Interviewer: The target is antibiotic biosynthesis monooxygenase from the Bacteroidota/Chlorobiota group.

Target sequence: MKQIFIDKFLIPANTGTEFTDRLNYNRNFIKKLEGFIEDSIYQRTDETGNTVLITIAIWQNAEVLARAKAAVQAEYQRIGFNPAELLTKLNITMERDIYNDLAA

Starting nanobody, numbered sequentially: EVQLVESGGGVVQPGGSLRLSCAASGFTIRDYLLYWYRQAAGIERELIASIYTDGSTFYVDSVKGRFTISRDNSENTMYLQMNSLRAEDTGLYYCAAIRVYRGKLDFYWGQGTLVTVSS

Designer: All structures and binding effects described here are computed predictions, not laboratory measurements.

Interviewer: Before I order a nanobody with asparagine in place of Ser50 and serine in place of Phe58, does that hurt binding?

Designer: Yes, predicted binding suffers badly. In CDR2, Ser50 hydrogen-bonds to target Gln77 and Phe58 rests against it. The mutant has no reliable docking position, perhaps because both contacts are disturbed together. The starting design stays.

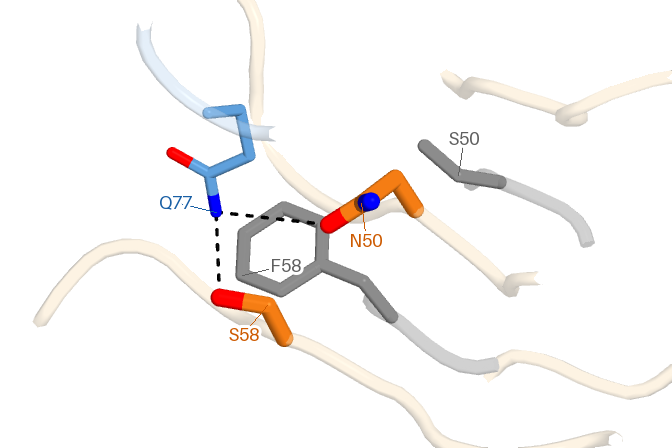
Asparagine at 50 and serine at 58 near target Gln77, with old side chains gray, new ones orange and target residues blue. In every panel, a dashed line is a polar contact in that particular model; a bond that most other predictions lack is treated as absent in the text.

Interviewer: True or false: isoleucine in place of the binder's Leu33, with glutamine in place of Val100, weakens binding.

Designer: False, it is predicted to strengthen, and this becomes the running best. In CDR1, Ile33 only grazes target Arg78, where leucine packed. In CDR3, Gln100 just reaches target Lys32, whereas valine had no lasting contact. Such faint contacts don't explain the gain.

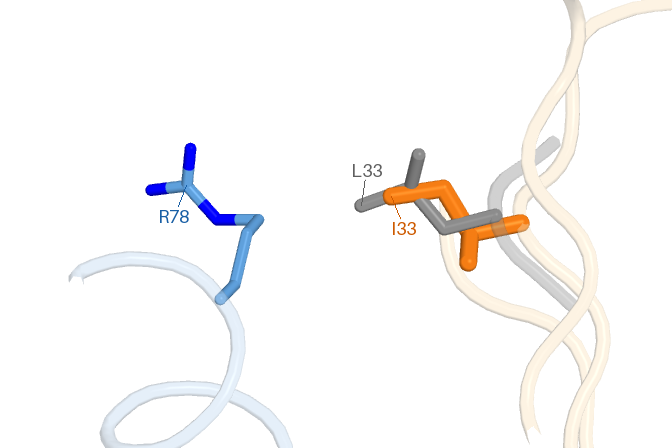
Isoleucine in place of binder Leu33, near target Arg78.

Interviewer: So if I introduce proline in place of Thr53 and isoleucine in place of Phe58, does binding go down?

Designer: No, predicted binding holds about steady, and neither is kept. Position 53 stays off the target, and Ile58 still lies against target Gln77. Binder Tyr52 loses its hydrogen bond to Gln77, suggesting that bond is dispensable.

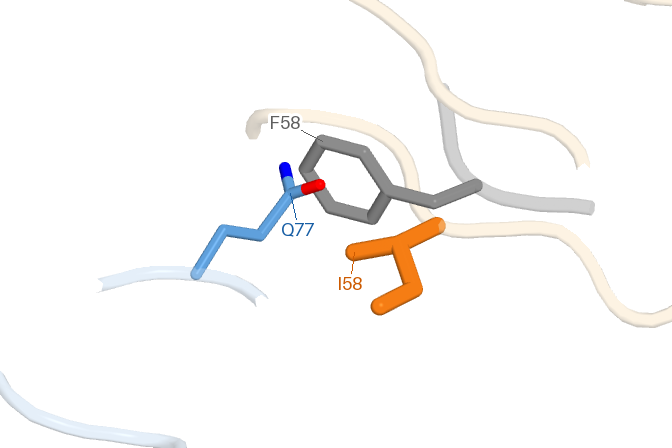
Isoleucine in place of Phe58, near target Gln77.

Interviewer: If the running best acquires asparagine in place of Tyr35, which way would binding move?

Designer: Sharply downward, by prediction. This CDR1 tyrosine covers target Ala74, and the mutant finds no convincing fit. A small, polar amide probably cannot replace a broad ring over that helix surface.

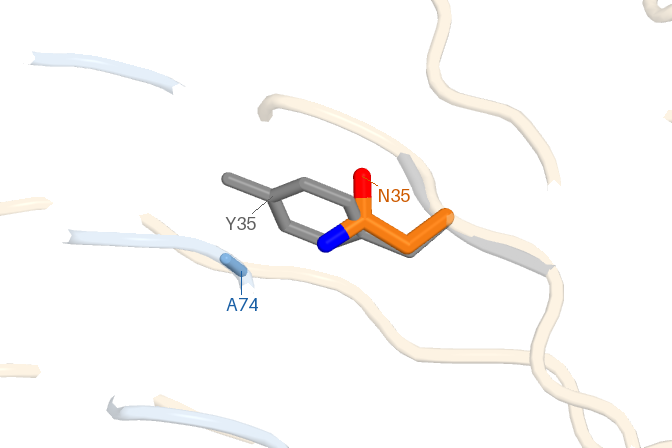
Asparagine at 35 near target Ala74, overlaid on the earlier pose.

Interviewer: True or false: with tryptophan in place of Tyr52 and isoleucine in place of Phe107, the nanobody no longer matches the running best.

Designer: True, it is expected to bind far less well. Tyr52 contacts target Gln77 and Arg78, while Phe107 in CDR3 covers target Ala71. The mutant's placement is uncertain, and neither substitution can be blamed alone.

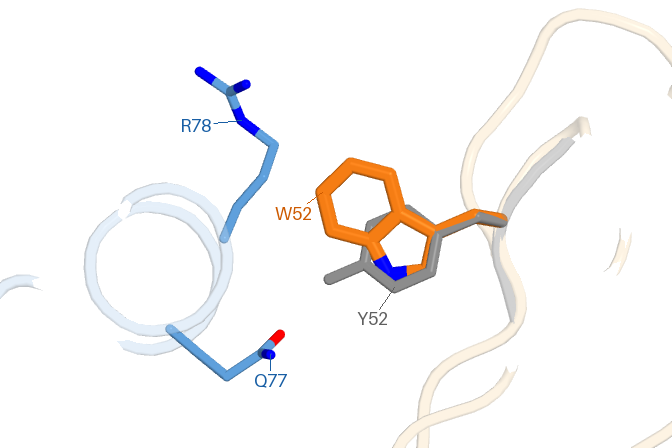
Tryptophan at 52 near target Gln77 and Arg78, overlaid on the earlier pose.

Interviewer: Before I order phenylalanine in place of Tyr35 and histidine in place of Tyr52, do they hurt binding?

Designer: Yes, modelled binding suffers greatly. Both positions keep rings, yet the fit against target Ala74, Gln77 and Arg78 becomes unreliable. The missing hydroxyls or the smaller ring at 52 could be responsible.

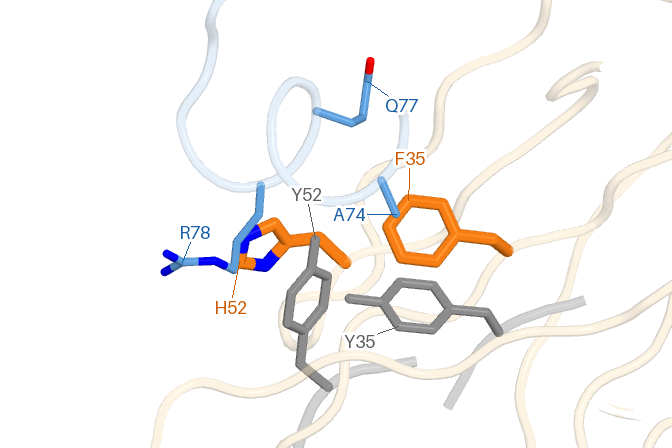
Phenylalanine at 35 and histidine at 52, near target Ala74, Gln77 and Arg78.

Interviewer: True or false: alanine in place of Tyr35, with leucine in place of Phe107, makes a weaker binder.

Designer: True, much weaker in the prediction. The rings covering target Ala74 and Ala71 both go, and no clear binding mode remains. Alanines barely protrude from a helix, so reaching them may take large side chains.

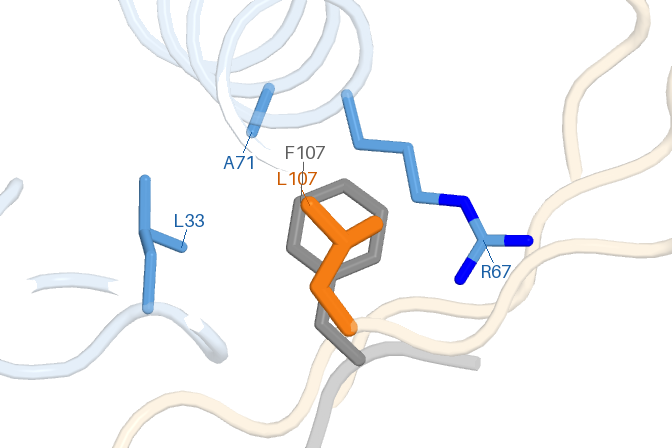
Leucine at 107 near target Leu33, Arg67 and Ala71, overlaid on the earlier pose.

Interviewer: So if I introduce leucine in place of Tyr52 and valine in place of Phe58, does binding go down?

Designer: Yes, predicted binding drops. Val58 still meets target Gln77, but Leu52 keeps neither tyrosine's hydrogen bond to Gln77 nor its packing against target Arg78.

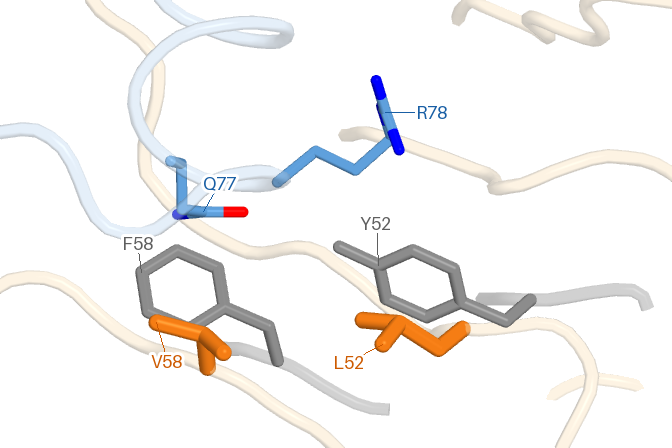
Leucine at 52 and valine at 58, near target Gln77 and Arg78.

Interviewer: Suppose the running best acquires only leucine in place of Tyr52. Where does binding move?

Designer: Downward, the prediction says, so this substitution is costly by itself. Leucine again loses touch with target Gln77 and Arg78, plausibly a penalty when nothing else compensates.

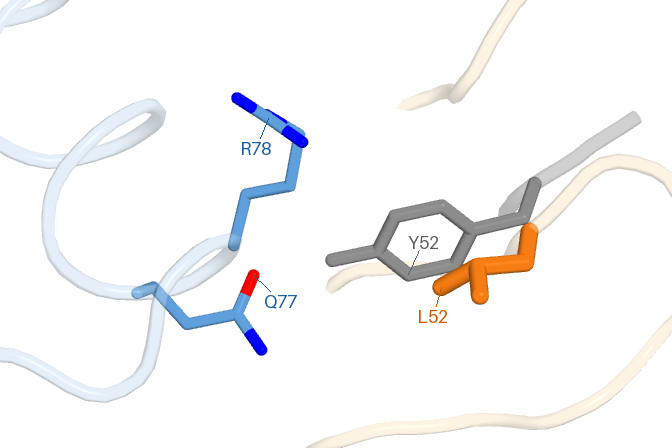
Leucine in place of Tyr52, near target Gln77 and Arg78.

Interviewer: True or false: with tryptophan in place of Gln100 and serine in place of Phe107, binding falls short of the running best.

Designer: True, predicted binding falls far short, with no dependable docking. Serine removes the ring over target Ala71, while tryptophan adds bulk near target Lys32. Either could unsettle CDR3.

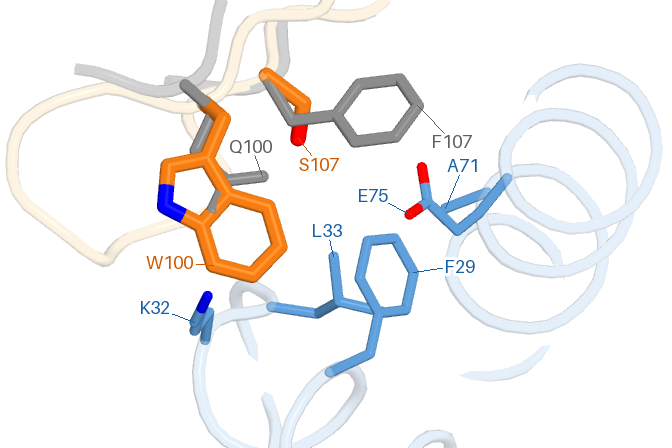
Tryptophan at 100 and serine at 107 near target Phe29, Lys32, Leu33, Ala71 and Glu75, overlaid on the earlier pose.

Interviewer: Before serine in place of Tyr35 and alanine in place of Gly103 go on the order sheet, do they hurt binding?

Designer: Yes, computed binding suffers severely, and the complex is uncertain. Gly103 only brushes target Lys32, so I suspect the lost ring over target Ala74, as with asparagine at 35.

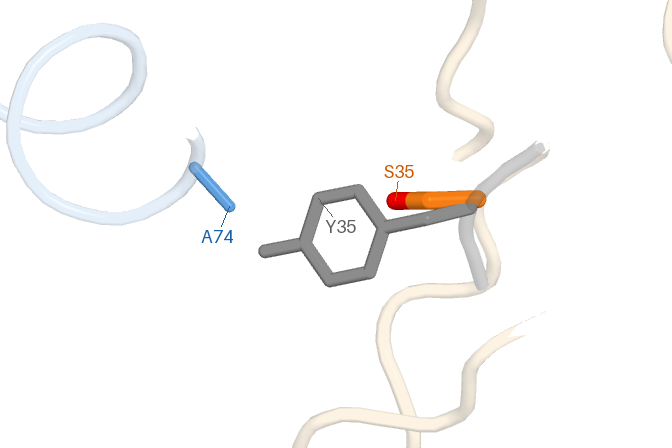
Serine at 35 near target Ala74, overlaid on the earlier pose.

Interviewer: True or false: histidine in place of Phe58 weakens binding.

Designer: False, predicted binding strengthens, and His58 joins Ile33 and Gln100 in the running best. Both rings lie against target Gln77. A more polar ring may suit that amide, though the unchanged contact leaves the reason open.

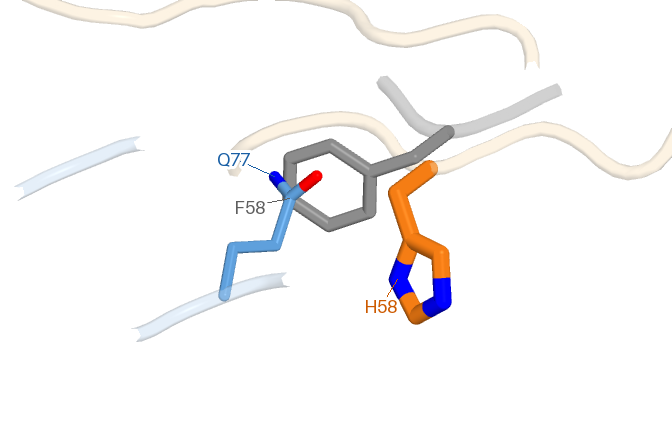
Histidine in place of Phe58, near target Gln77.

Interviewer: So if I introduce aspartate in place of Tyr52 and tyrosine in place of Gly103, does binding go down?

Designer: No, it is predicted to rise, and both are carried forward. Asp52 gives up target Gln77 and Arg78, and Tyr103, like glycine, only skims target Lys32. But binder Gln100 now packs against target Phe29 and hydrogen-bonds to Lys32, while binder Tyr101 gains a backbone hydrogen bond with that lysine. Framework Arg45 loses both a salt bridge to target Glu63 and a like-charge approach to target Arg67. A better-seated CDR3 may outweigh the losses, but neither substitution earns sole credit.

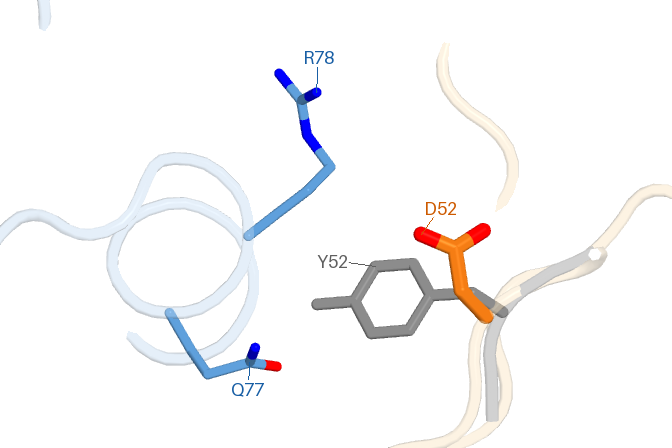
Aspartate in place of Tyr52, with target Gln77 and Arg78.

Interviewer: If the running best acquires lysine in place of Arg102 and glutamine in place of Phe107, which way would binding move?

Designer: Downward, as modelled. Position 102 grazes target Lys32 either way. Phe107 covers target Ala70 and Ala71 and has a backbone hydrogen bond with Arg67, whereas polar Gln107 makes only glancing contacts. Binder Ile98 now reaches Ala71 and Arg45 regains both charged neighbours, apparently without making up the difference.

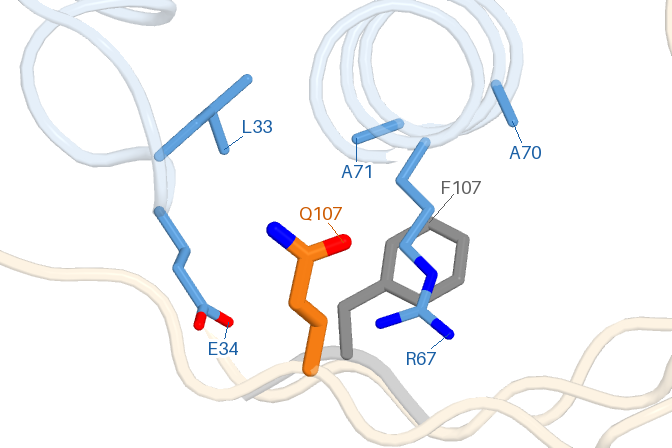
Glutamine at 107 near target Leu33, Glu34, Arg67, Ala70 and Ala71.

Interviewer: True or false: with arginine in place of Tyr35 and asparagine in place of Lys104, the nanobody binds less well than the running best.

Designer: True, far less well by prediction, with no trustworthy placement. Lys104 hardly reaches target Lys32, so the likelier cause is a flexible, charged arginine facing the target's nonpolar Ala74.

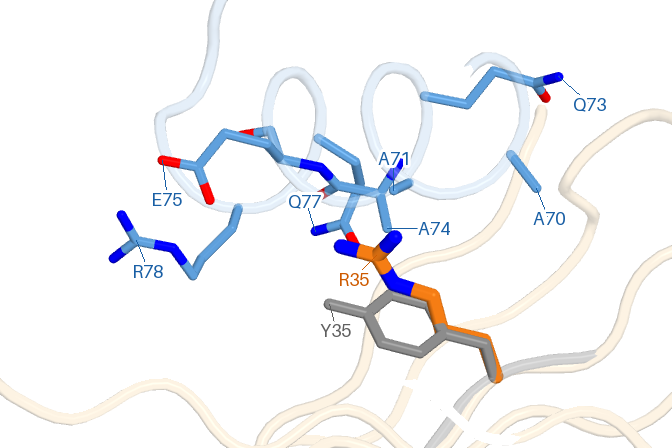
Arginine at 35 near target Ala74 and its neighbours, overlaid on the earlier pose.

Interviewer: Before I order valine in place of Gln100, restoring the original residue, does it hurt binding?

Designer: Yes, predicted binding suffers heavily. In the running best, Gln100 lies against target Phe29 and hydrogen-bonds to Lys32 and Glu75, which suits an amide that both accepts and donates. Short, nonpolar valine merely brushes the charged pair. A new hydrogen bond from binder His58 to target Gln77 doesn't rescue it.

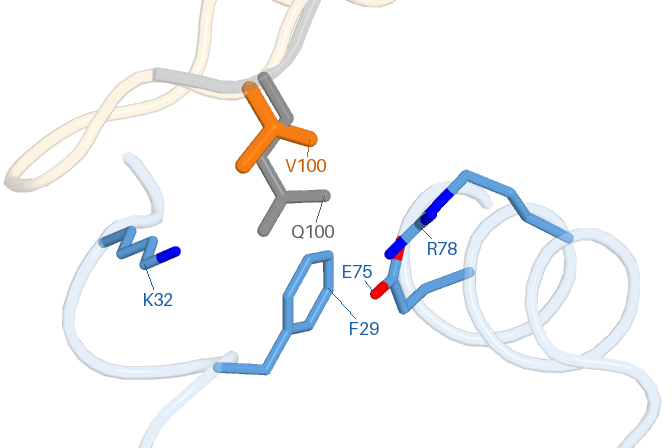
Valine at 100 near target Phe29, Lys32, Glu75 and Arg78.

Interviewer: True or false: phenylalanine in place of Gln100, with proline in place of Lys104, makes a weaker binder.

Designer: True, it is predicted to be much weaker, with no settled fit. Phenylalanine cannot replace the hydrogen bonds to target Lys32 and Glu75, and proline may distort CDR3.

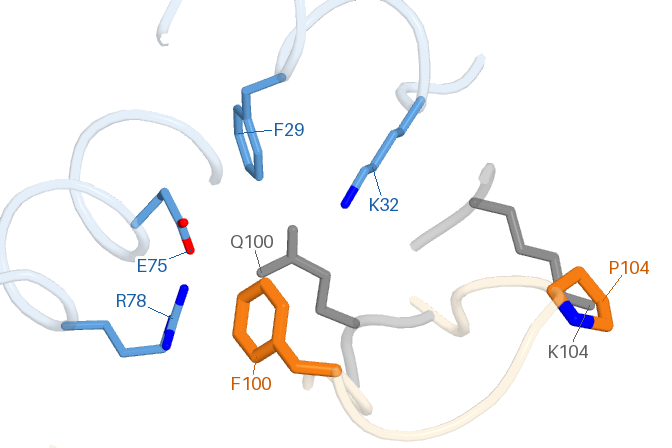
Phenylalanine at 100 and proline at 104 near target Phe29, Lys32, Glu75 and Arg78, overlaid on the earlier pose.

Interviewer: Which design comes out best overall?

Designer: The one carrying Ile33, Asp52, His58, Gln100 and Tyr103. Its interface is confidently modelled, and it is predicted to bind far better than the start.

Final sequence: EVQLVESGGGVVQPGGSLRLSCAASGFTIRDYILYWYRQAAGIERELIASIDTDGSTHYVDSVKGRFTISRDNSENTMYLQMNSLRAEDTGLYYCAAIRQYRYKLDFYWGQGTLVTVSS

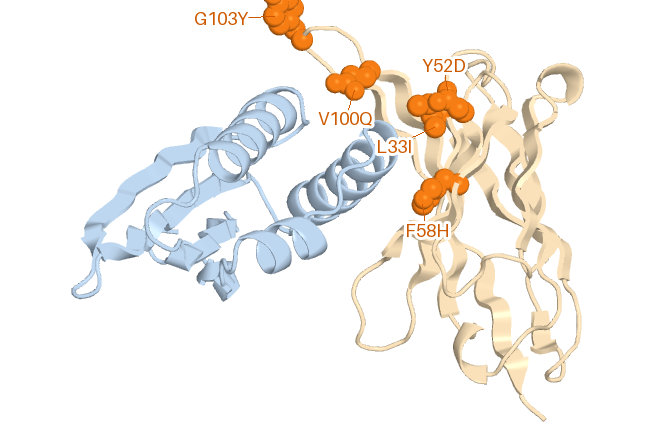
The final complex, with the target pale blue, the binder pale orange and side chains changed from the start as orange spheres.

Interviewer: What does this target want from a binder?

Designer: The predictions favor aromatic rings over its alanine-rich helix: binder Tyr35 on Ala74, Tyr37 on Ala70, Phe107 on Ala70 and Ala71, and Trp109 on Ala66, Arg67 and Ala70. Binder Leu105 covers target Phe29 and Leu33, Leu47 meets target Gln73 and Gln77, and Glu44 pairs with target Lys69. Of these binder positions, only 35 and 107 are probed by substitution.

They also favor polar partners for polar residues: glutamine at 100 bridging target Lys32 and Glu75, and histidine at 58, alongside Ser50, at target Gln77. They disfavor replacing Tyr35, putting valine at 100 or leucine at 52, and every pairing tried that removes Phe107 or puts a bulky ring at 100. Position 52 can give up its contacts, at least as aspartate paired with Tyr103, where CDR3 engages the target more fully.